The target is a DUF3870 domain-containing protein from Thermosediminibacteraceae.

Target sequence: MGNVPEHEIIVTGYAKLPGETTAQRLYTVVGVTLLVDTKTSNIMDADITLATNVARDFFKRAVVGGNMENFDSILKVFENQYWGTAKKSIITALKICLMKYKEYLKKK

Starting nanobody, numbered sequentially along the chain: DVQLVESGGGLVQAGGSLRLSCAASGFTISDYYMYWGRQAPGKGREWVSGIQLLSGSTAYASSVKGRFTISRDNAKNTLYLQMNNLKPEDTALYYCARYHPLRLKSPDWDYWGQGTQVTVSS

This is the structural model for those sequences.
Amino acid sequence: MGNVPEHEIIVTGYAKLPGETTAQRLYTVVGVTLLVDTKTSNIMDADITLATNVARDFFKRAVVGGNMENFDSILKVFENQYWGTAKKSIITALKICLMKYKEYLKKK
Amino acid sequence: DVQLVESGGGLVQAGGSLRLSCAASGFTISDYYMYWGRQAPGKGREWVSGIQLLSGSTAYASSVKGRFTISRDNAKNTLYLQMNNLKPEDTALYYCARYHPLRLKSPDWDYWGQGTQVTVSS
Repeated sequence: MGNVPEHEIIVTGYAKLPGETTAQRLYTVVGVTLLVDTKTSNIMDADITLATNVARDFFKRAVVGGNMENFDSILKVFENQYWGTAKKSIITALKICLMKYKEYLKKK
Repeated sequence: DVQLVESGGGLVQAGGSLRLSCAASGFTISDYYMYWGRQAPGKGREWVSGIQLLSGSTAYASSVKGRFTISRDNAKNTLYLQMNNLKPEDTALYYCARYHPLRLKSPDWDYWGQGTQVTVSS
């Protein structure tokens, strides 16, 4: 593992999933983590707390290589191509990531 | 074997245009994120432009927005960079690179072609 460059940051976003009642899932969220290169605003890596590999792989393919300054294109992929119950939650979590990134840019 | 071969560089006067090509072999470019980077003398590597795999959206470094256009031809397995209104500060070795979208490690920014030199005279 190499050193993390000082110009890379992590932003996170969490959003509620539609409810299911179980002992451990009375209140569940989807969590999104983006590794962002602040010199370019490129998304270098991304993770999500979805349960299946297919969904996580789709998320990663849709997000990595995107840019925080052209973020609507990423959101449109989920609007048009993600047809699961987590769709709106994923979009909300991504928007929170963008909000955190904008906060970072204002404070640096 | 994975290979990226850049071409189309050269000497051009400020305000001029060049079109760079990056011929890929040993892999299919539509399966990867593809990027252009550059390295000027005495400076580190700088990301210039990339194409997002699924959305097809393009992104550009602020220094080149409005002047450079990235594109790809999947049938020819080739990535392009159209560079217009070139400036002396665009002088650099330009290289294409790929990123593996399903790796858990850092992006594969380390896999580059040899590069093609672009020199912009004033």

All structures and binding effects described here are computed, and would need to be checked by experiment.

The first candidate carries Tyr33→Leu in CDR1 and Pro101→Ala in CDR3. Tyr33 rests against target Gly65, while Pro101 grazes target Lys60 and Arg61. The pair is predicted to diminish binding relative to the starting design and is dropped. No reliable binding pose emerges; lost aromatic packing or a looser CDR3 could be responsible.

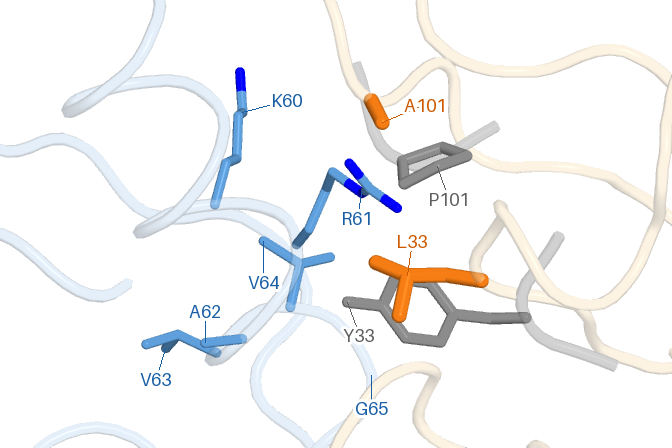
Tyr33→Leu and Pro101→Ala, with old side chains in gray, new ones in orange and target residues Lys60 to Gly65 in blue. Dashes in these pictures mark polar contacts in a single prediction; the discussion ignores those that don't recur across predictions.

Gln52→Val in CDR2 is paired with Leu104→Lys in CDR3. Gln52 hydrogen-bonds to the target backbone at Arg61, Ala62 and Val64 and lies against Ala62, Gly65 and Gly66; Leu104 brushes target Asp45 and Lys60. This candidate comes out behind the starting design in the prediction. Its placement is uncertain, plausibly because a valine side chain cannot form those hydrogen bonds.

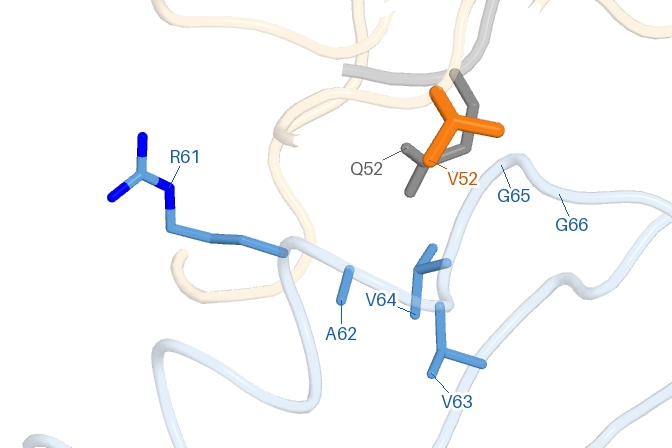
Gln52→Val beside target residues Arg61 to Gly66.

The next candidate combines Ser57→Gly in CDR2 with Lys105→Arg in CDR3. Ser57 hydrogen-bonds to target Ser73, and Lys105 has no lasting contact. The substitutions are predicted to boost binding greatly, and both are carried forward. Gly57 only skims target Asn70 and Ser73, and Arg105 finds no stable partner, but binder Ser55 now meets target Ser73 and binder Pro101 settles against target Arg61. Glycine may let CDR2 seat more closely, although neither substitution is tested alone.

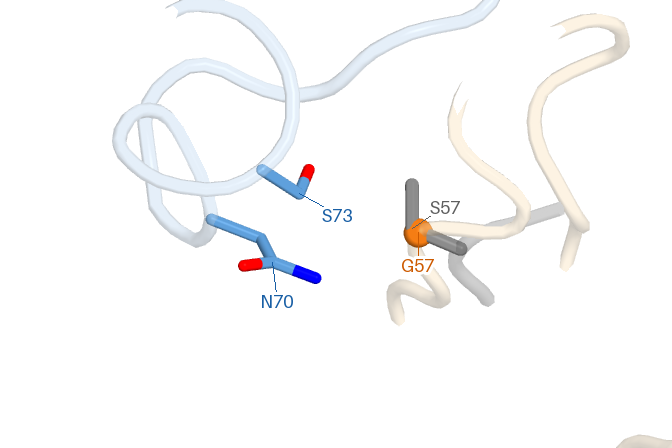
Ser57→Gly near target Asn70 and Ser73.

Gly57→Ala and Trp109→Tyr alter that lightly touching glycine and a CDR3 residue without persistent target contact. The combination is predicted to be neutral against the best design so far and is not adopted. Ala57 keeps the same faint contacts, and Tyr109 stays unengaged. Binder Tyr99 gains a hydrogen bond to the backbone of target Met44, perhaps offsetting packing lost by binder Gln52 and Ser55.

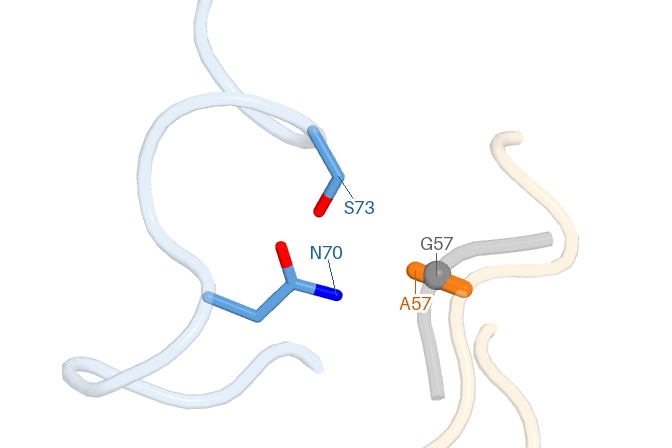
Gly57→Ala near target Asn70 and Ser73.

Tyr33→Val and Pro101→Glu replace the ring covering target Gly65 and the proline lying against target Arg61 and Val64. The result is computed to be strongly unfavorable. No dependable pose is found. Valine may be too short to stand in for tyrosine, and glutamate may be poorly suited to a partly nonpolar patch.

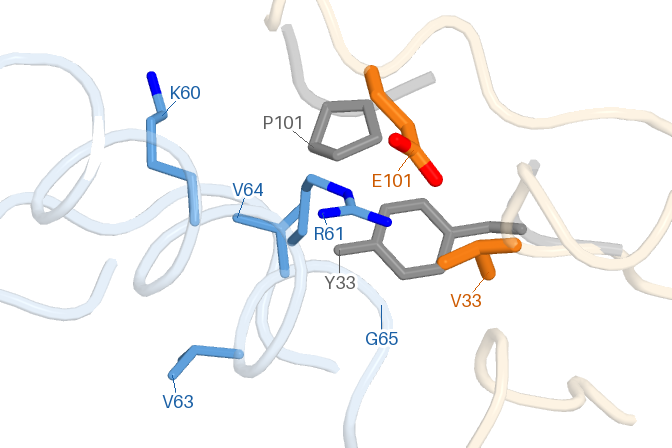
Tyr33→Val and Pro101→Glu overlaid on the earlier pose, near target Arg61, Val64 and Gly65.

Tyr33→Arg is tried with Leu104→Trp, at positions that contact target Gly65 and Asp45, respectively. The prediction puts this candidate far behind the best design so far. Its contacts cannot be assigned with confidence. The setbacks with leucine, valine and arginine suggest that a flat ring at binder position 33 suits the exposed target glycine, though each comes with a second substitution.

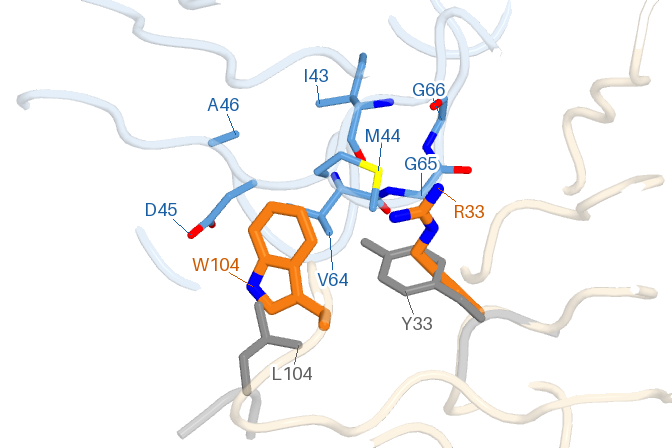
Tyr33→Arg and Leu104→Trp overlaid on the earlier pose, near target Asp45 and Gly65.

Leu53→Glu and Leu54→Val change adjacent CDR2 residues. Both leucines touch target Arg61, and Leu54 also reaches Phe58 and Ala62 on the same target helix. Predicted binding falls sharply. The model offers no trustworthy pose, possibly because adding charge and shortening a side chain erode the nonpolar surface that covers this helix.

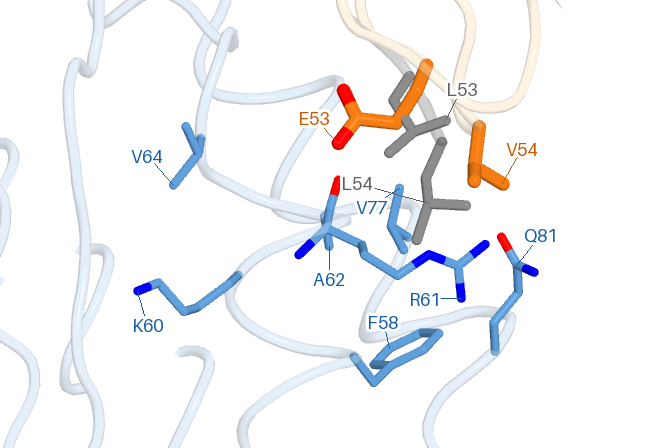
Leu53→Glu and Leu54→Val overlaid on the earlier pose, near target Phe58, Arg61 and Ala62.

The single substitution Tyr99→Arg affects a CDR3 residue in marginal contact with target Ile43, Val64 and Gly65. It is predicted to be beneficial and joins the best design so far. Arg99 merely grazes target Met44, so the contacts do not explain the gain.

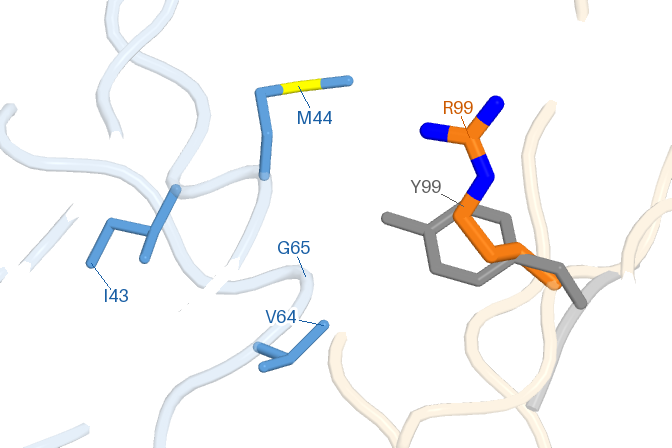
Tyr99→Arg among target Ile43, Met44, Val64 and Gly65.

Leu54→Asp is combined with Gly57→Lys. Leu54 sits against target Phe58, Arg61 and Ala62, while Gly57 lies just within reach of target Asn70 and Ser73. The pair is predicted to be highly deleterious. No well-defined complex results; a carboxylate beside the target phenylalanine and a long side chain in place of glycine could each disturb CDR2.

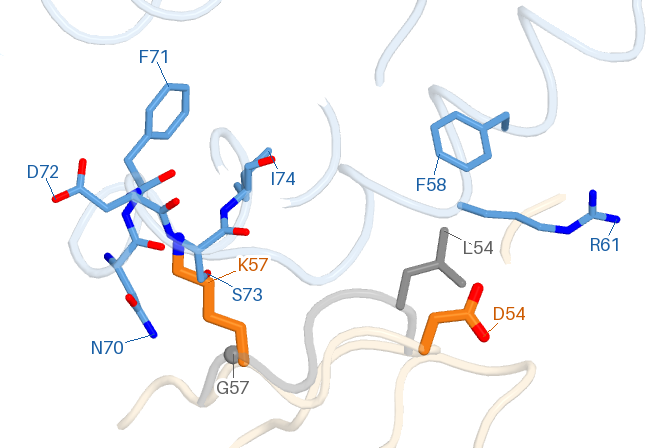
Leu54→Asp and Gly57→Lys overlaid on the earlier pose, near target Phe58, Arg61, Asn70 and Ser73.

Another candidate carries Ser55→Ile and Arg99→Thr. Ser55 rests on target Ser73, and Arg99 brushes target Met44. It comes out far behind in the prediction. The pose is unresolved, but branched isoleucine may crowd the target helix, and threonine may forfeit whatever the arginine contributes.

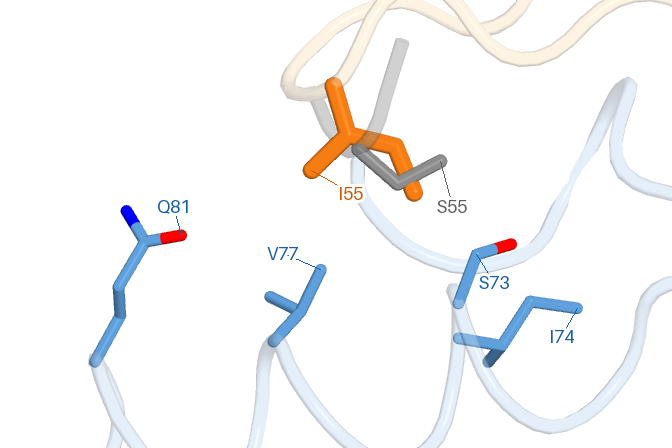
Ser55→Ile near target Ser73, Ile74, Val77 and Gln81.

Pro101→Val and Leu104→Ser both fall in CDR3. At this stage Pro101 contacts target Arg61, and Leu104 has no consistent partner. The pair is computed to be favorable, and both substitutions are kept. Val101 lies against target Arg61 and Val64, Ser104 lightly touches target Asp45, and binder Arg105 gains a salt bridge with target Glu8. Better nonpolar packing or a repositioned loop could account for the gain, which cannot be assigned to either substitution alone.

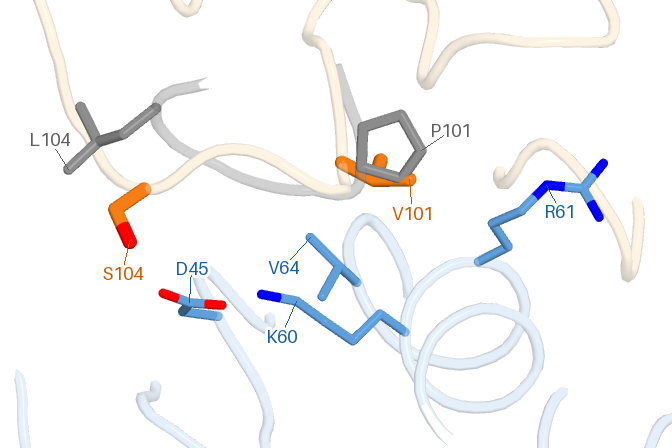
Pro101→Val and Leu104→Ser near target Asp45, Lys60, Arg61 and Val64.

Gln52→Ile and Arg105→Phe exchange the glutamine bonded to the target backbone and the arginine paired with target Glu8. They are predicted to diminish binding severely. The nanobody cannot be placed reliably, probably because neither hydrophobic side chain can reproduce those polar interactions.

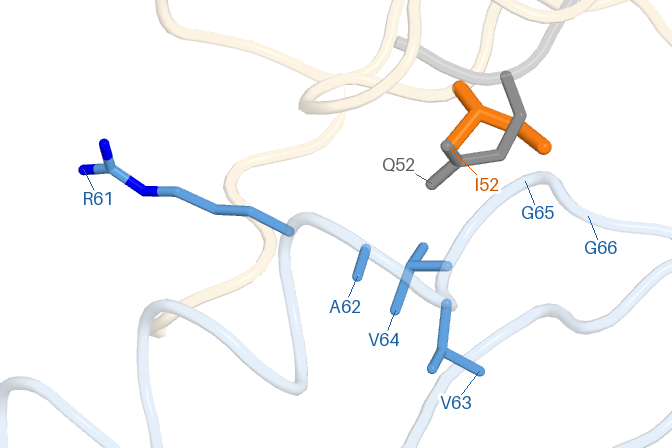
Gln52→Ile beside target residues Arg61 to Gly66.

In CDR2, Leu53→Asp and Ala59→Ile alter residues that rest against target Arg61 and Asn67, respectively. This combination is computed to be very unfavorable. Asp53 keeps contact with target Arg61 and adds a salt bridge to it, while Ile59 touches target Gly66 and Asn67. However, binder Gln52 loses its packing on target Gly66, binder Thr58 its backbone hydrogen bond to target Asn70, and binder Lys65 its salt bridge with target Glu69. The bulkier isoleucine may wedge this edge of the interface open.

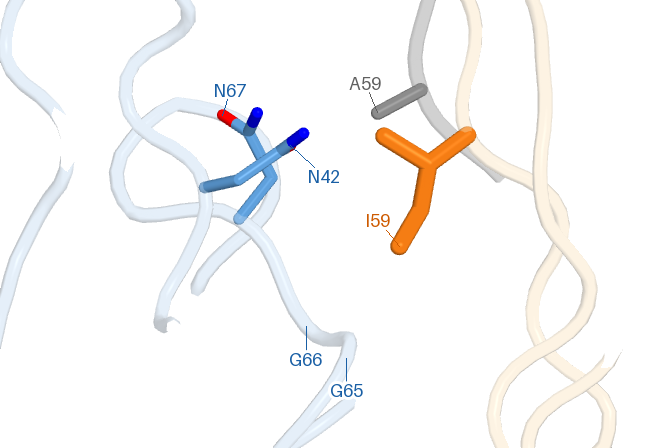
Ala59→Ile near target Asn42, Gly65, Gly66 and Asn67.

Ser55→Phe and Arg105→Thr change the partners of target Ser73 and Glu8, respectively. A large loss of binding is predicted. No credible pose is obtained; phenylalanine may be too large for the space serine occupies, and threonine cannot supply the salt bridge.

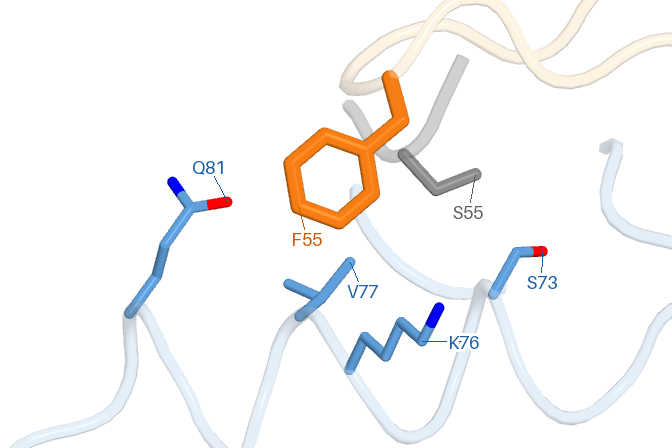
Ser55→Phe near target Ser73, Lys76, Val77 and Gln81.

Ser55→Arg accompanies Gly57→Ala. Ser55 abuts target Ser73, and Gly57 skims target Asn70 and Ser73. In the prediction, the candidate trails the best design so far by a wide margin. Its binding geometry is uncertain. Because Ala57 is tolerated in an earlier combination, the bulk or charge of Arg55 is the likelier cause.

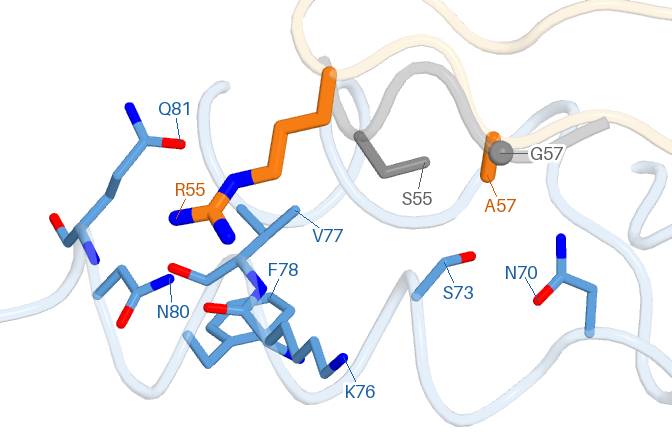
Ser55→Arg and Gly57→Ala overlaid on the earlier pose, near target Asn70, Ser73, Lys76 and Val77.

Leu54→Asp is next paired with Gly57→Arg, replacing the leucine on target Phe58, Arg61 and Ala62 and the glycine near target Asn70 and Ser73. The effect is predicted to be strongly deleterious. The pose shifts, with Asp54 forming a salt bridge to target Arg61 and Arg57 grazing target Ala62, Ser73 and Val77. Binder Arg99 gains a hydrogen bond to the backbone of target Met44, and binder Trp109 meets target Asp45. Binder Gln52, however, loses its hydrogen bond to target Arg61 and its packing on target Ala62 and Gly66. The new contacts apparently cannot compensate for the disturbed fit of CDR2.

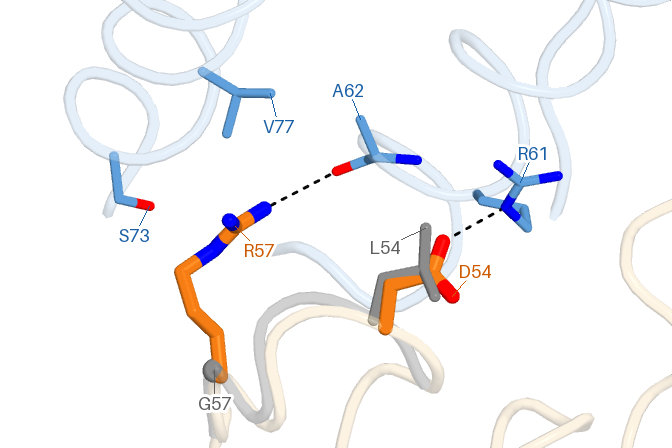
Leu54→Asp and Gly57→Arg near target Arg61, Ala62, Ser73 and Val77, with the earlier binder overlaid on the new pose.

Gln52→Asp is tested alone, at the residue that hydrogen-bonds to the backbone of target Arg61, Ala62 and Val64. It is predicted to diminish binding greatly. Asp52 hydrogen-bonds to target Ser73 instead, and binder Leu102 loses contact with target Lys60. Aspartate is shorter and lacks the amide hydrogen-bond donor, which probably keeps it from engaging that stretch of backbone.

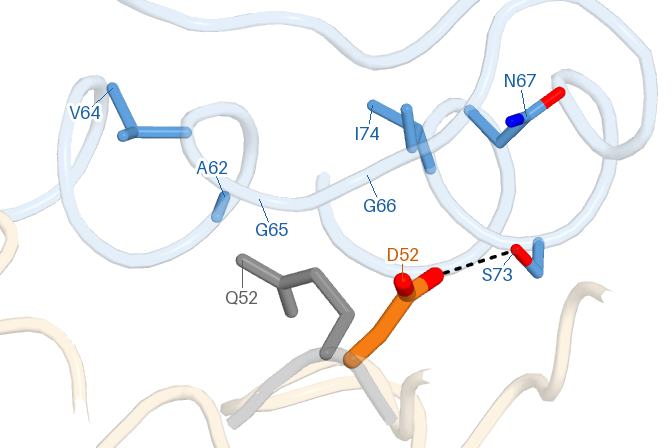
Gln52→Asp near target Ala62, Val64, Gly65, Gly66 and Ser73.

The best design overall carries Ser57→Gly, Tyr99→Arg, Pro101→Val, Leu104→Ser and Lys105→Arg. It comes out far ahead of the starting design in the prediction, with a confidently modelled interface.

Final sequence: DVQLVESGGGLVQAGGSLRLSCAASGFTISDYYMYWGRQAPGKGREWVSGIQLLSGGTAYASSVKGRFTISRDNAKNTLYLQMNNLKPEDTALYYCARRHVLRSRSPDWDYWGQGTQVTVSS

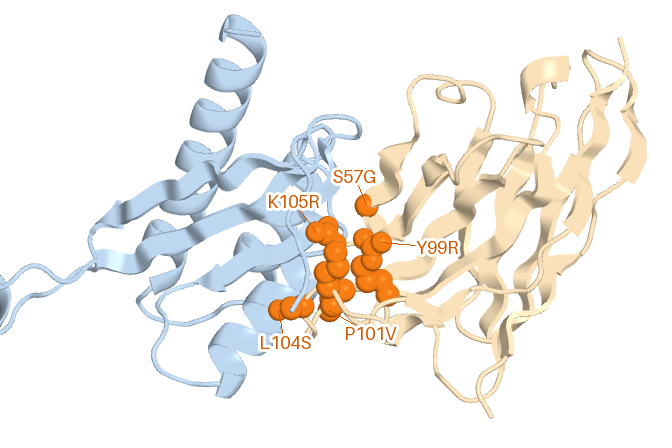
The final complex, with the target in pale blue, the binder in pale orange and side chains that differ from the start as orange spheres.

Against this target, the predictions favor a binder whose Gln52 amide engages the target backbone at Arg61, Ala62 and Val64. Largely nonpolar packing surrounds it: binder Leu53, Leu54, Val101 and Leu102 cover the target from Asp57 to Val64, and aromatic Tyr33 lies on target Gly65. Small side chains appear preferable at binder positions 55, 57 and 59, facing target Ser73, Asn70 and Asn67. Binder Lys65 and Arg105 supply positive charges for target Glu69 and Glu8, framework Trp47 contacts target Thr40 and Asn42, and the backbone of binder Thr58 bonds to target Asn70. Arginine is favored over tyrosine at binder position 99, for unclear reasons.

The predictions argue most directly against replacing Gln52. Paired substitutions also caution against removing the Tyr33 ring, adding bulk at the small CDR2 positions, or trading Leu53 or Leu54 for an acidic residue, even when it forms a salt bridge with target Arg61.